Our starting design was a nanobody of 126 residues, and its target was a PsbP C-terminal domain-containing protein from Flavobacteriales, possibly just one domain of it. All the structures and binding effects we will look at were computed, and none was measured.

Target sequence: MMKKIILAFALVSGSLFFAQKTGVYDSPNYSINVPKGWKSTNDSDIVNIFPTNEIGAITISEYHDLNLPKEEMKKFILALYKSQDSENKVKENKSKKGYTEYFYEYFDEKEKLFWVTKAFQKEKALYLVTINCGQKFWNGNYMTLFNETFNSFKIKK

Starting nanobody: EVQLVESGGGLVQPGGSLRLSCAASGRTSSIGNMAWFRQAPGQEREFVAGINHDGSLTLYADSVRGRFTNSRDNSKNTLYLQMNSLRAEDTAVYYCAATETKSVLGFFKPSKYDYWGQGTLVTVSS

Co-folded model of the target and the binder:
């Protein structure tokens, strides 16, 4: 009952923003390129960026005053998806900029959604960047746009 | 509707211990994640410890990790915070909070919690 209402409300009823510059969502702490015609919402430093047909989204969650040890970070990422995977399925990648990135892929069998997650922790801030996309569209043109948008995410200093 | 009532606050010397409890009543079957937040005078509410719906995930603010233990007993609809090795900077009003969602996306964000208790004061002073 409330879950169904919240889902519809979260996708559409958030504060609606268009890119301030052609193709860029620019916040105080990060930037990300946004394809023309895509929409964004911001709710308490949780930003969704998505095409108008809403077949998927990129979500950016920003957390401050937080410093999770490696084990807590992996458990947090698995808990986002209620995943039964072991912690070693969350891959660590060494950042060129001297911080650790975490990477996790998940398929939601019930909703038929693919998810990709990257988490970045620098000092006392955590950035969680996710893609979701319907299974039907995973290997199509939208997935190319999602990946390009996702890979344009940059933490500012 | 859910009601949350904190108890267990008080005055304690540095290095001491306190155990906070948060009793939930009402539509308790709708409770997902629970957390403790605290607020010192002139500061914003800050995350202390969170625990997901089945207790499989417990996360802590860096300032309390190793000193505080968060746990929940779903059969009693009660959240606990064991606070050891208390310091002056732990002085604050401690709030219990609960969500209806099981998603941990908003775990650390006060604005994502649906229900709040009235708070219990913890004072750490010599």

Residues are numbered sequentially along each chain, with no antibody numbering scheme. The nanobody sat on the target through CDR2, CDR3 and a little framework. From CDR2, L57 lay against the target's helical K75 and F76, and L59 against E72 and F76. Framework D62 touched target N67, while R65 hydrogen-bonded to that residue's backbone, leaned on P69 and formed a salt bridge with E72.

In CDR3, V104 covered target F76, A79 and L80, and F108 nestled among Y63, L66 and F76. Binder L105 met target I46 and made a backbone hydrogen bond to Y63. Binder K109 lay along Y63 and hydrogen-bonded to the backbone of target S44 and E62, while K112 paired with target D43.

## Trial 1: T58V+S103N

With T58V+S103N, predicted binding was stronger. Neither original residue had held a lasting contact. Now V58 in CDR2 brushed target E72, N103 in CDR3 brushed target F9, and binder K109 also settled against target S44. These modest contacts cannot tell us which substitution mattered. Both were carried forward in what became the current lead.

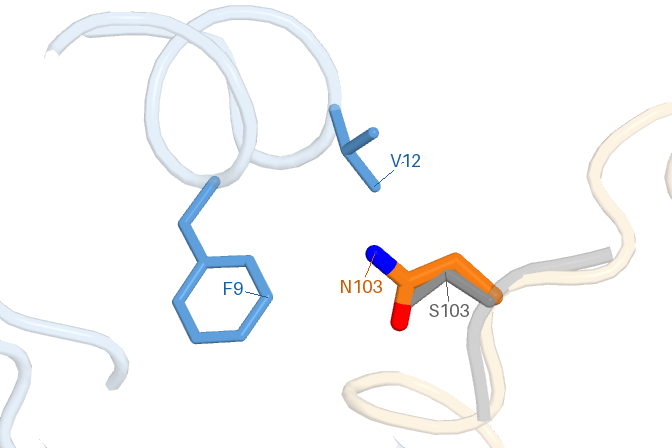
S103N near target F9 and V12, with the old side chain in gray, the new one in orange and target residues in blue. These views use one predicted model apiece and draw its polar contacts as dashes; the text counts only contacts that most of the models share.

## Trial 2: K102Y+L105Y

K102Y+L105Y was predicted to impair binding severely. Like the lysine before it, Y102 only grazed target K82. Y105 kept the backbone hydrogen bond to target Y63 and a contact with L80, but lost I46. Binder K109 also lost its packing against target S44 and I46, and S111 its hydrogen bond to S44. The bulkier ring at 105 may have shifted CDR3, though the pair leaves the cause open.

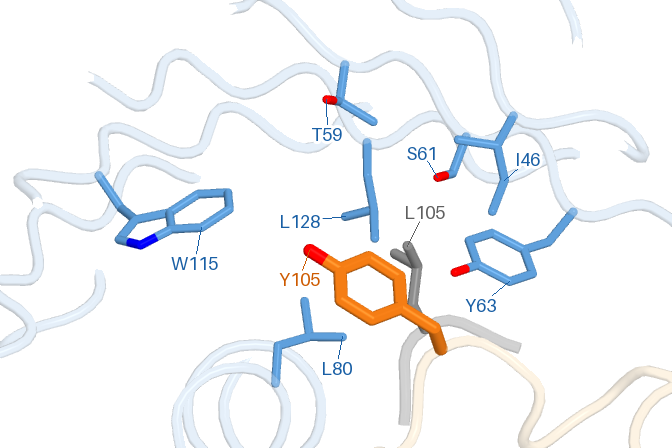
L105Y among target residues including I46, Y63 and L80.

## Trial 3: K109A

Computed binding went down with K109A. This CDR3 lysine had stretched along target S44, I46 and Y63 and hydrogen-bonded to the backbone of S44 and E62. Alanine kept none of that. Lysine offers a long, greasy stem and a hydrogen-bond donor at its tip, and this site apparently used both.

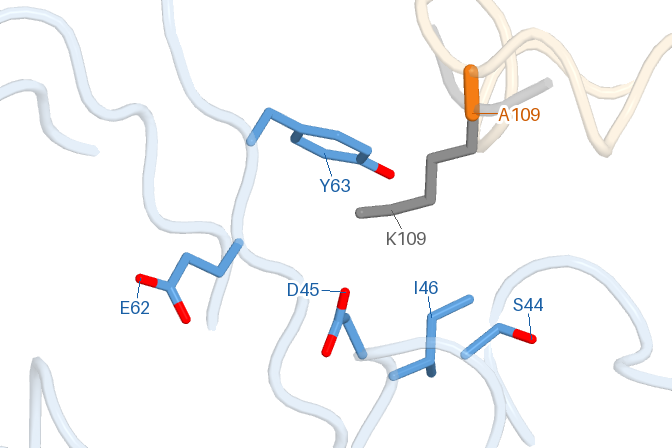
K109A beside target S44, I46, E62 and Y63.

## Trial 4: L59R+F108W

L59R+F108W was expected to be a far weaker binder. Binder L59 and F108 had both rested on target F76, with the leucine also reaching E72 and the phenylalanine Y63 and L66. The variant could not be placed reliably, so we have no new contacts to read. Adding charge and bulk around one hydrophobic patch plausibly spoiled the fit.

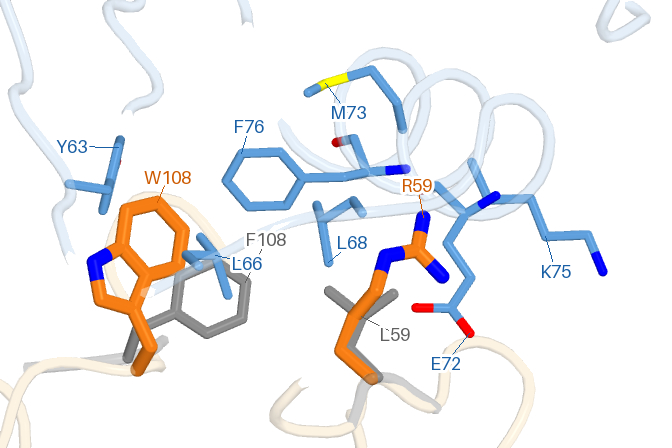
L59R+F108W laid onto the earlier design's pose, near target Y63, L66, E72 and F76.

## Trial 5: L59N

On its own, L59N was predicted to destabilize the complex greatly. The leucine's contacts with target E72 and F76 gave way to an uncertain binding arrangement. Asparagine is close to leucine in size but polar, which suggests that the face of F76 needs a nonpolar partner.

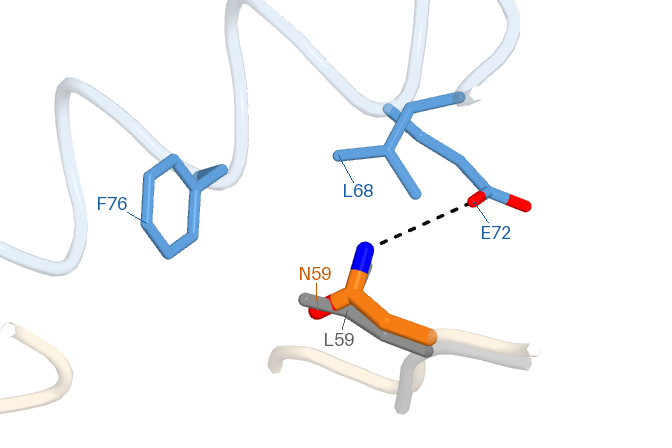
L59N with target L68, E72 and F76.

## Trial 6: L105M+F108M

Predicted binding was much weaker for L105M+F108M. In the current lead, L105 touched target I46 and L80, and F108 touched Y63, L66 and F76. With the methionines, no dependable pose emerged. Methionine is hydrophobic but flexible and unbranched, so shape probably mattered at one or both positions.

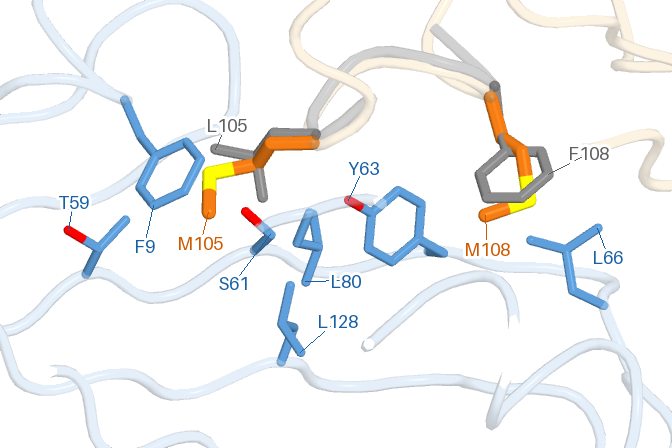
L105M+F108M among target residues including Y63, L66 and L80.

## Trial 7: L59V+F108M

Computed binding fell sharply with L59V+F108M, and the binder's placement was again unresolved. Valine has less reach than the leucine that met target E72 and F76, and methionine lacks the flat ring that lay among Y63, L66 and F76. Either substitution could have been responsible.

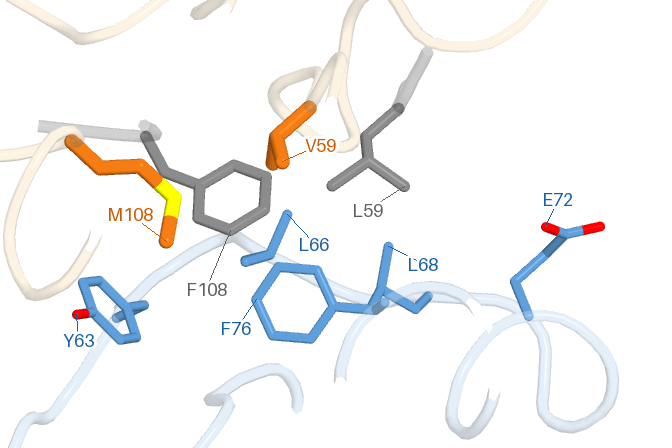
L59V+F108M near target Y63, L66, E72 and F76.

## Trial 8: L59G

L59G was predicted to impair binding heavily. It removed the side chain that had covered target E72 and F76, and left no trustworthy pose. Glycine also loosens the backbone, but read alongside asparagine, the result points to leucine's nonpolar bulk as the missing ingredient.

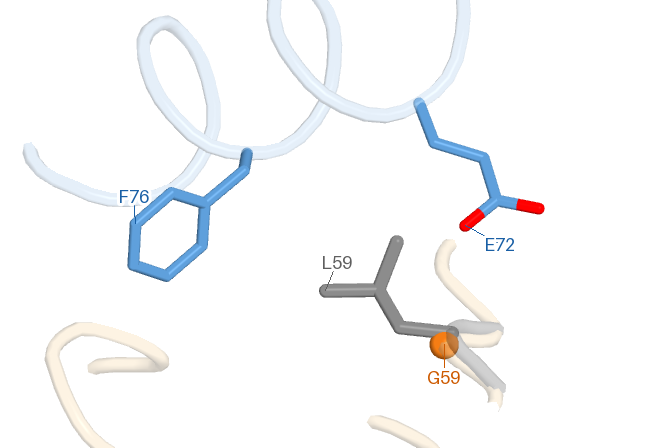
L59G laid onto the earlier design's pose, beside target E72 and F76.

## Trial 9: V58P

V58P was expected to be a much weaker binder. Valine had only skimmed target E72, and proline lost even that. Farther off, binder L105 came away from target I46, and K109 no longer packed against S44. Proline restricts the backbone and lacks an amide hydrogen, so it may have distorted the segment carrying binder L57 and L59.

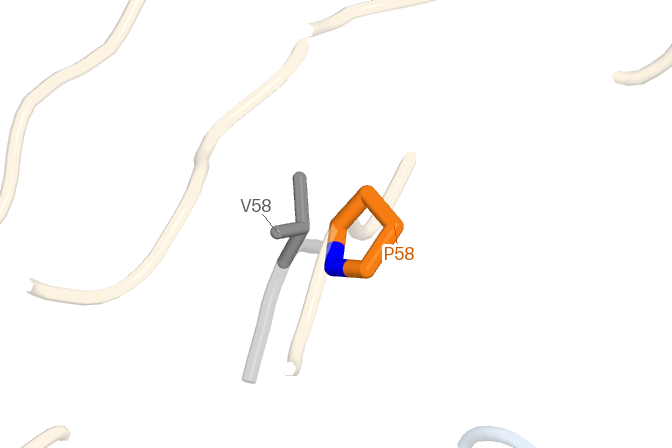
V58P, with no target residue close enough to be drawn.

## Trial 10: V104W

With V104W, computed binding dropped steeply. The valine in CDR3 had fitted against F76, A79 and L80 on the target helix, whereas the tryptophan variant found no convincing placement. Its double ring was probably too large for that surface.

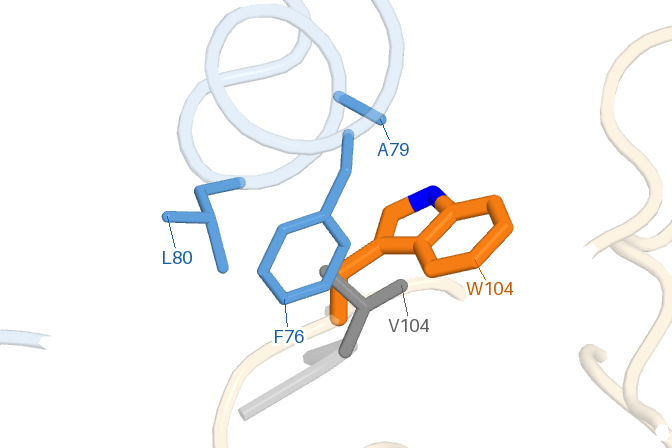
V104W facing target F76, A79 and L80.

## Trial 11: N103V

Predicted binding was weaker with N103V. Asparagine had just brushed target F9, and valine pressed against it more fully. The contacts therefore do not explain the result, a reminder that extra hydrophobic contact need not pay.

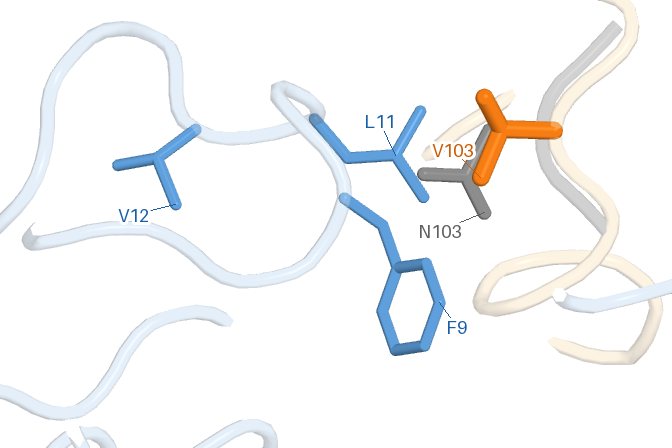
N103V near target F9, L11 and V12.

## Trial 12: T101Q

T101Q was predicted to destabilize the complex. Neither threonine nor glutamine kept up any contact with the target, so the interface offers no explanation. Conceivably, the branched threonine helped shape CDR3.

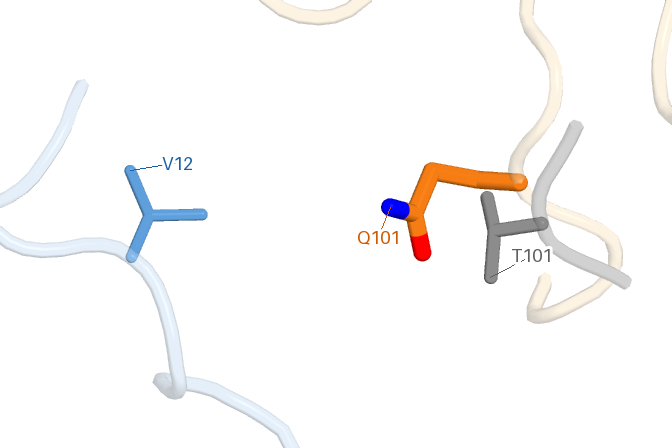
T101Q with target V12.

## Trial 13: K102D

Computed binding went up with K102D. The binder's lysine had been at the edge of target K82, placing two positive charges close together. Aspartate came against K82 and formed a salt bridge with it, most likely turning repulsion into attraction. D102 joined V58 and N103 in the current lead.

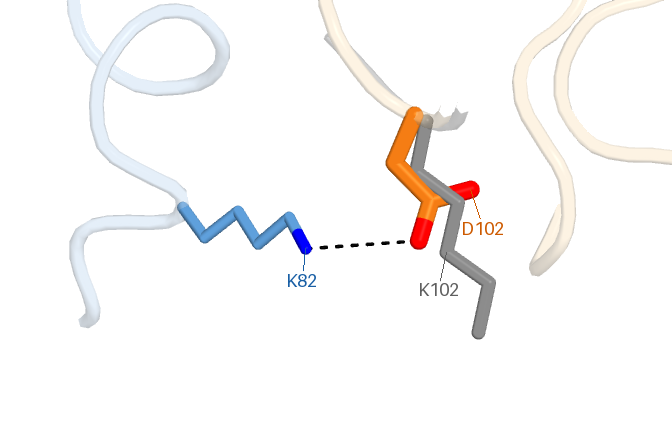
K102D beside target K82.

## Trial 14: V58I+S111R

V58I+S111R left predicted binding essentially unchanged. Isoleucine skimmed target E72 just as valine had. In CDR3, arginine traded serine's hydrogen bond to target S44 for a glancing contact. That bond may be dispensable, unless the two substitutions offset each other. Neither was kept.

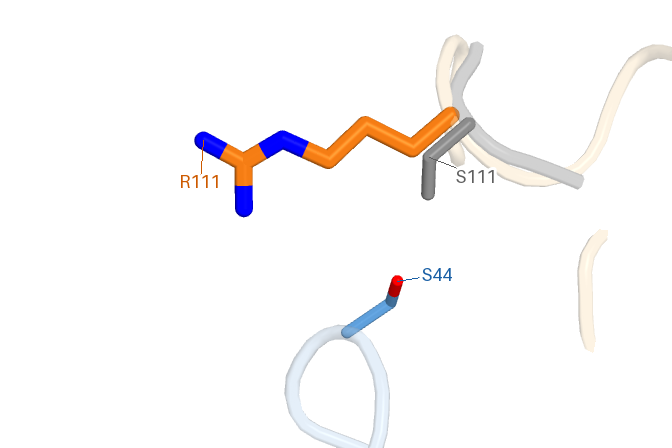
S111R beside target S44.

## Trial 15: N103I+L105D

N103I+L105D was predicted to impair binding greatly. Position 103 held no persistent contact, either in the current lead or in the variant. D105 retained the backbone hydrogen bond to target Y63 but lost I46 and L80. Binder K109 let go of target S44 and I46, although binder Y60 gained a backbone hydrogen bond to target E72. A charge in a hydrophobic site is the likelier cause, but it was not tested alone.

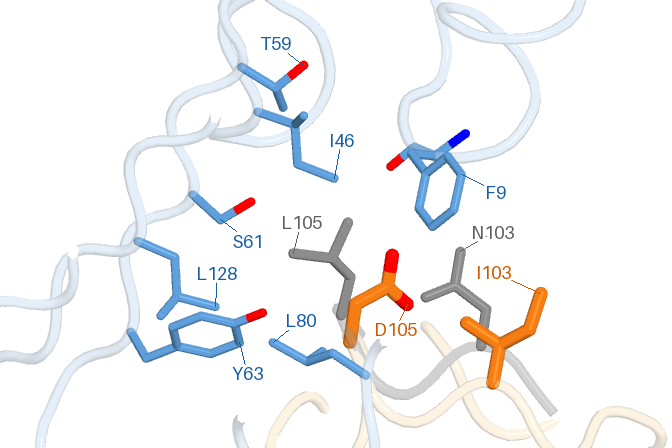
N103I+L105D among target residues including F9, I46, Y63 and L80.

## Trial 16: F108Y

Predicted binding was far weaker with F108Y. Phenylalanine had touched target Y63, L66, L68 and F76, while tyrosine kept only Y63 and L66. Binder D62 also lost target N67, and K109 its packing against S44 and I46. Just one hydroxyl had been added, which suggests a snug, nonpolar pocket with little room to spare.

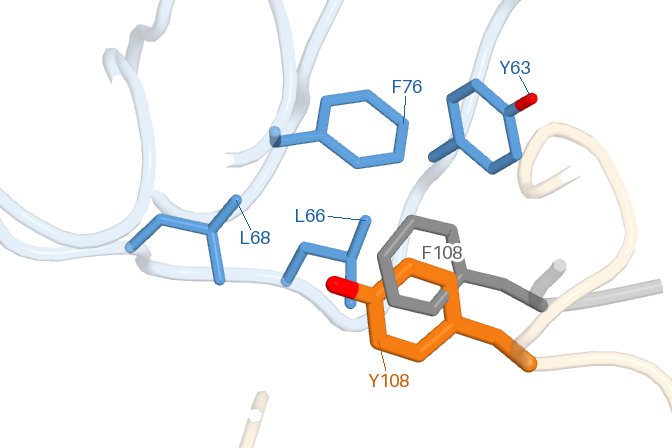
F108Y among target Y63, L66, L68 and F76.

## Trial 17: L105F

L105F was expected to be a weaker binder. The ring kept target I46 and reached F9 and S61, and the backbone bond to Y63 survived, but L80 was lost. Binder D102 no longer packed against target K82, and K109 lost its hold on S44. The larger side chain seems to have found new neighbours at the expense of the loop's fit.

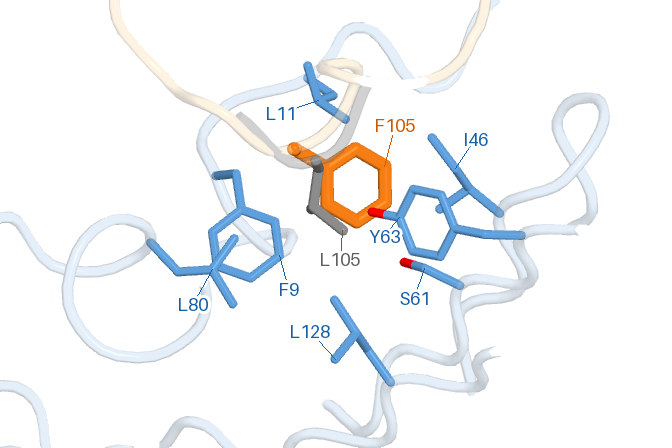
L105F among target residues including F9, I46, S61 and L80.

## Trial 18: V104L

V104L was predicted to stabilize the complex. Leucine kept target A79 and L80 but gave up F76, while binder D62 lost target N67 and binder L105 lost target L80. These losses do not explain the gain. Perhaps leucine's modest extra reach fitted the helix better, without tryptophan's bulk. It was carried forward.

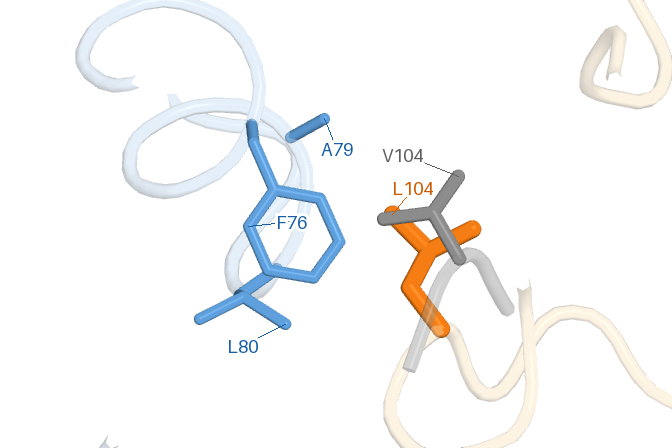
V104L facing target F76, A79 and L80.

## The final design

That variant was the best overall, combining T58V+K102D+S103N+V104L. Its predicted binding was far stronger than the starting design's, and its interface was modelled with confidence.

Final nanobody: EVQLVESGGGLVQPGGSLRLSCAASGRTSSIGNMAWFRQAPGQEREFVAGINHDGSLVLYADSVRGRFTNSRDNSKNTLYLQMNSLRAEDTAVYYCAATETDNLLGFFKPSKYDYWGQGTLVTVSS

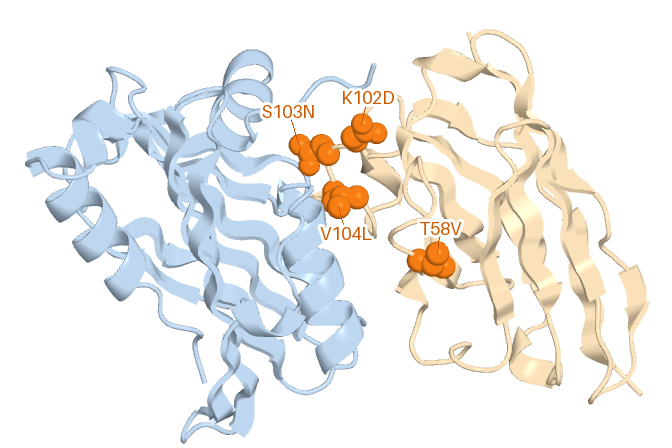
The whole final complex, with the target in pale blue, the binder in pale orange and side chains that differ from the start as orange spheres.

So what does this target want from a binder? The predictions favor a closely fitted hydrophobic core. That means leucine at binder position 59 against target E72 and F76, and phenylalanine at 108 among Y63, L66, L68 and F76. It also means leucine at 104 against target A79 and L80, and at 105 against L7 and I46. Binder L57, never varied, extended this surface over target K75, F76 and A79.

Around that core, the predictions favor aspartate at binder position 102, opposite target K82, and lysine at 109, reaching the backbone of target S44 and E62. Salt bridges from binder R65 to target E72 and from binder K112 to target D43 were present in both the starting and final designs, though their worth went untested.

As for what to avoid, the predictions argue against a polar or missing side chain at binder position 59, tryptophan at 104, aromatic rings at 105, tyrosine at 108 and alanine at 109. They also disfavor proline at 58, glutamine at 101 and valine at 103, so even positions with little direct contact deserve care.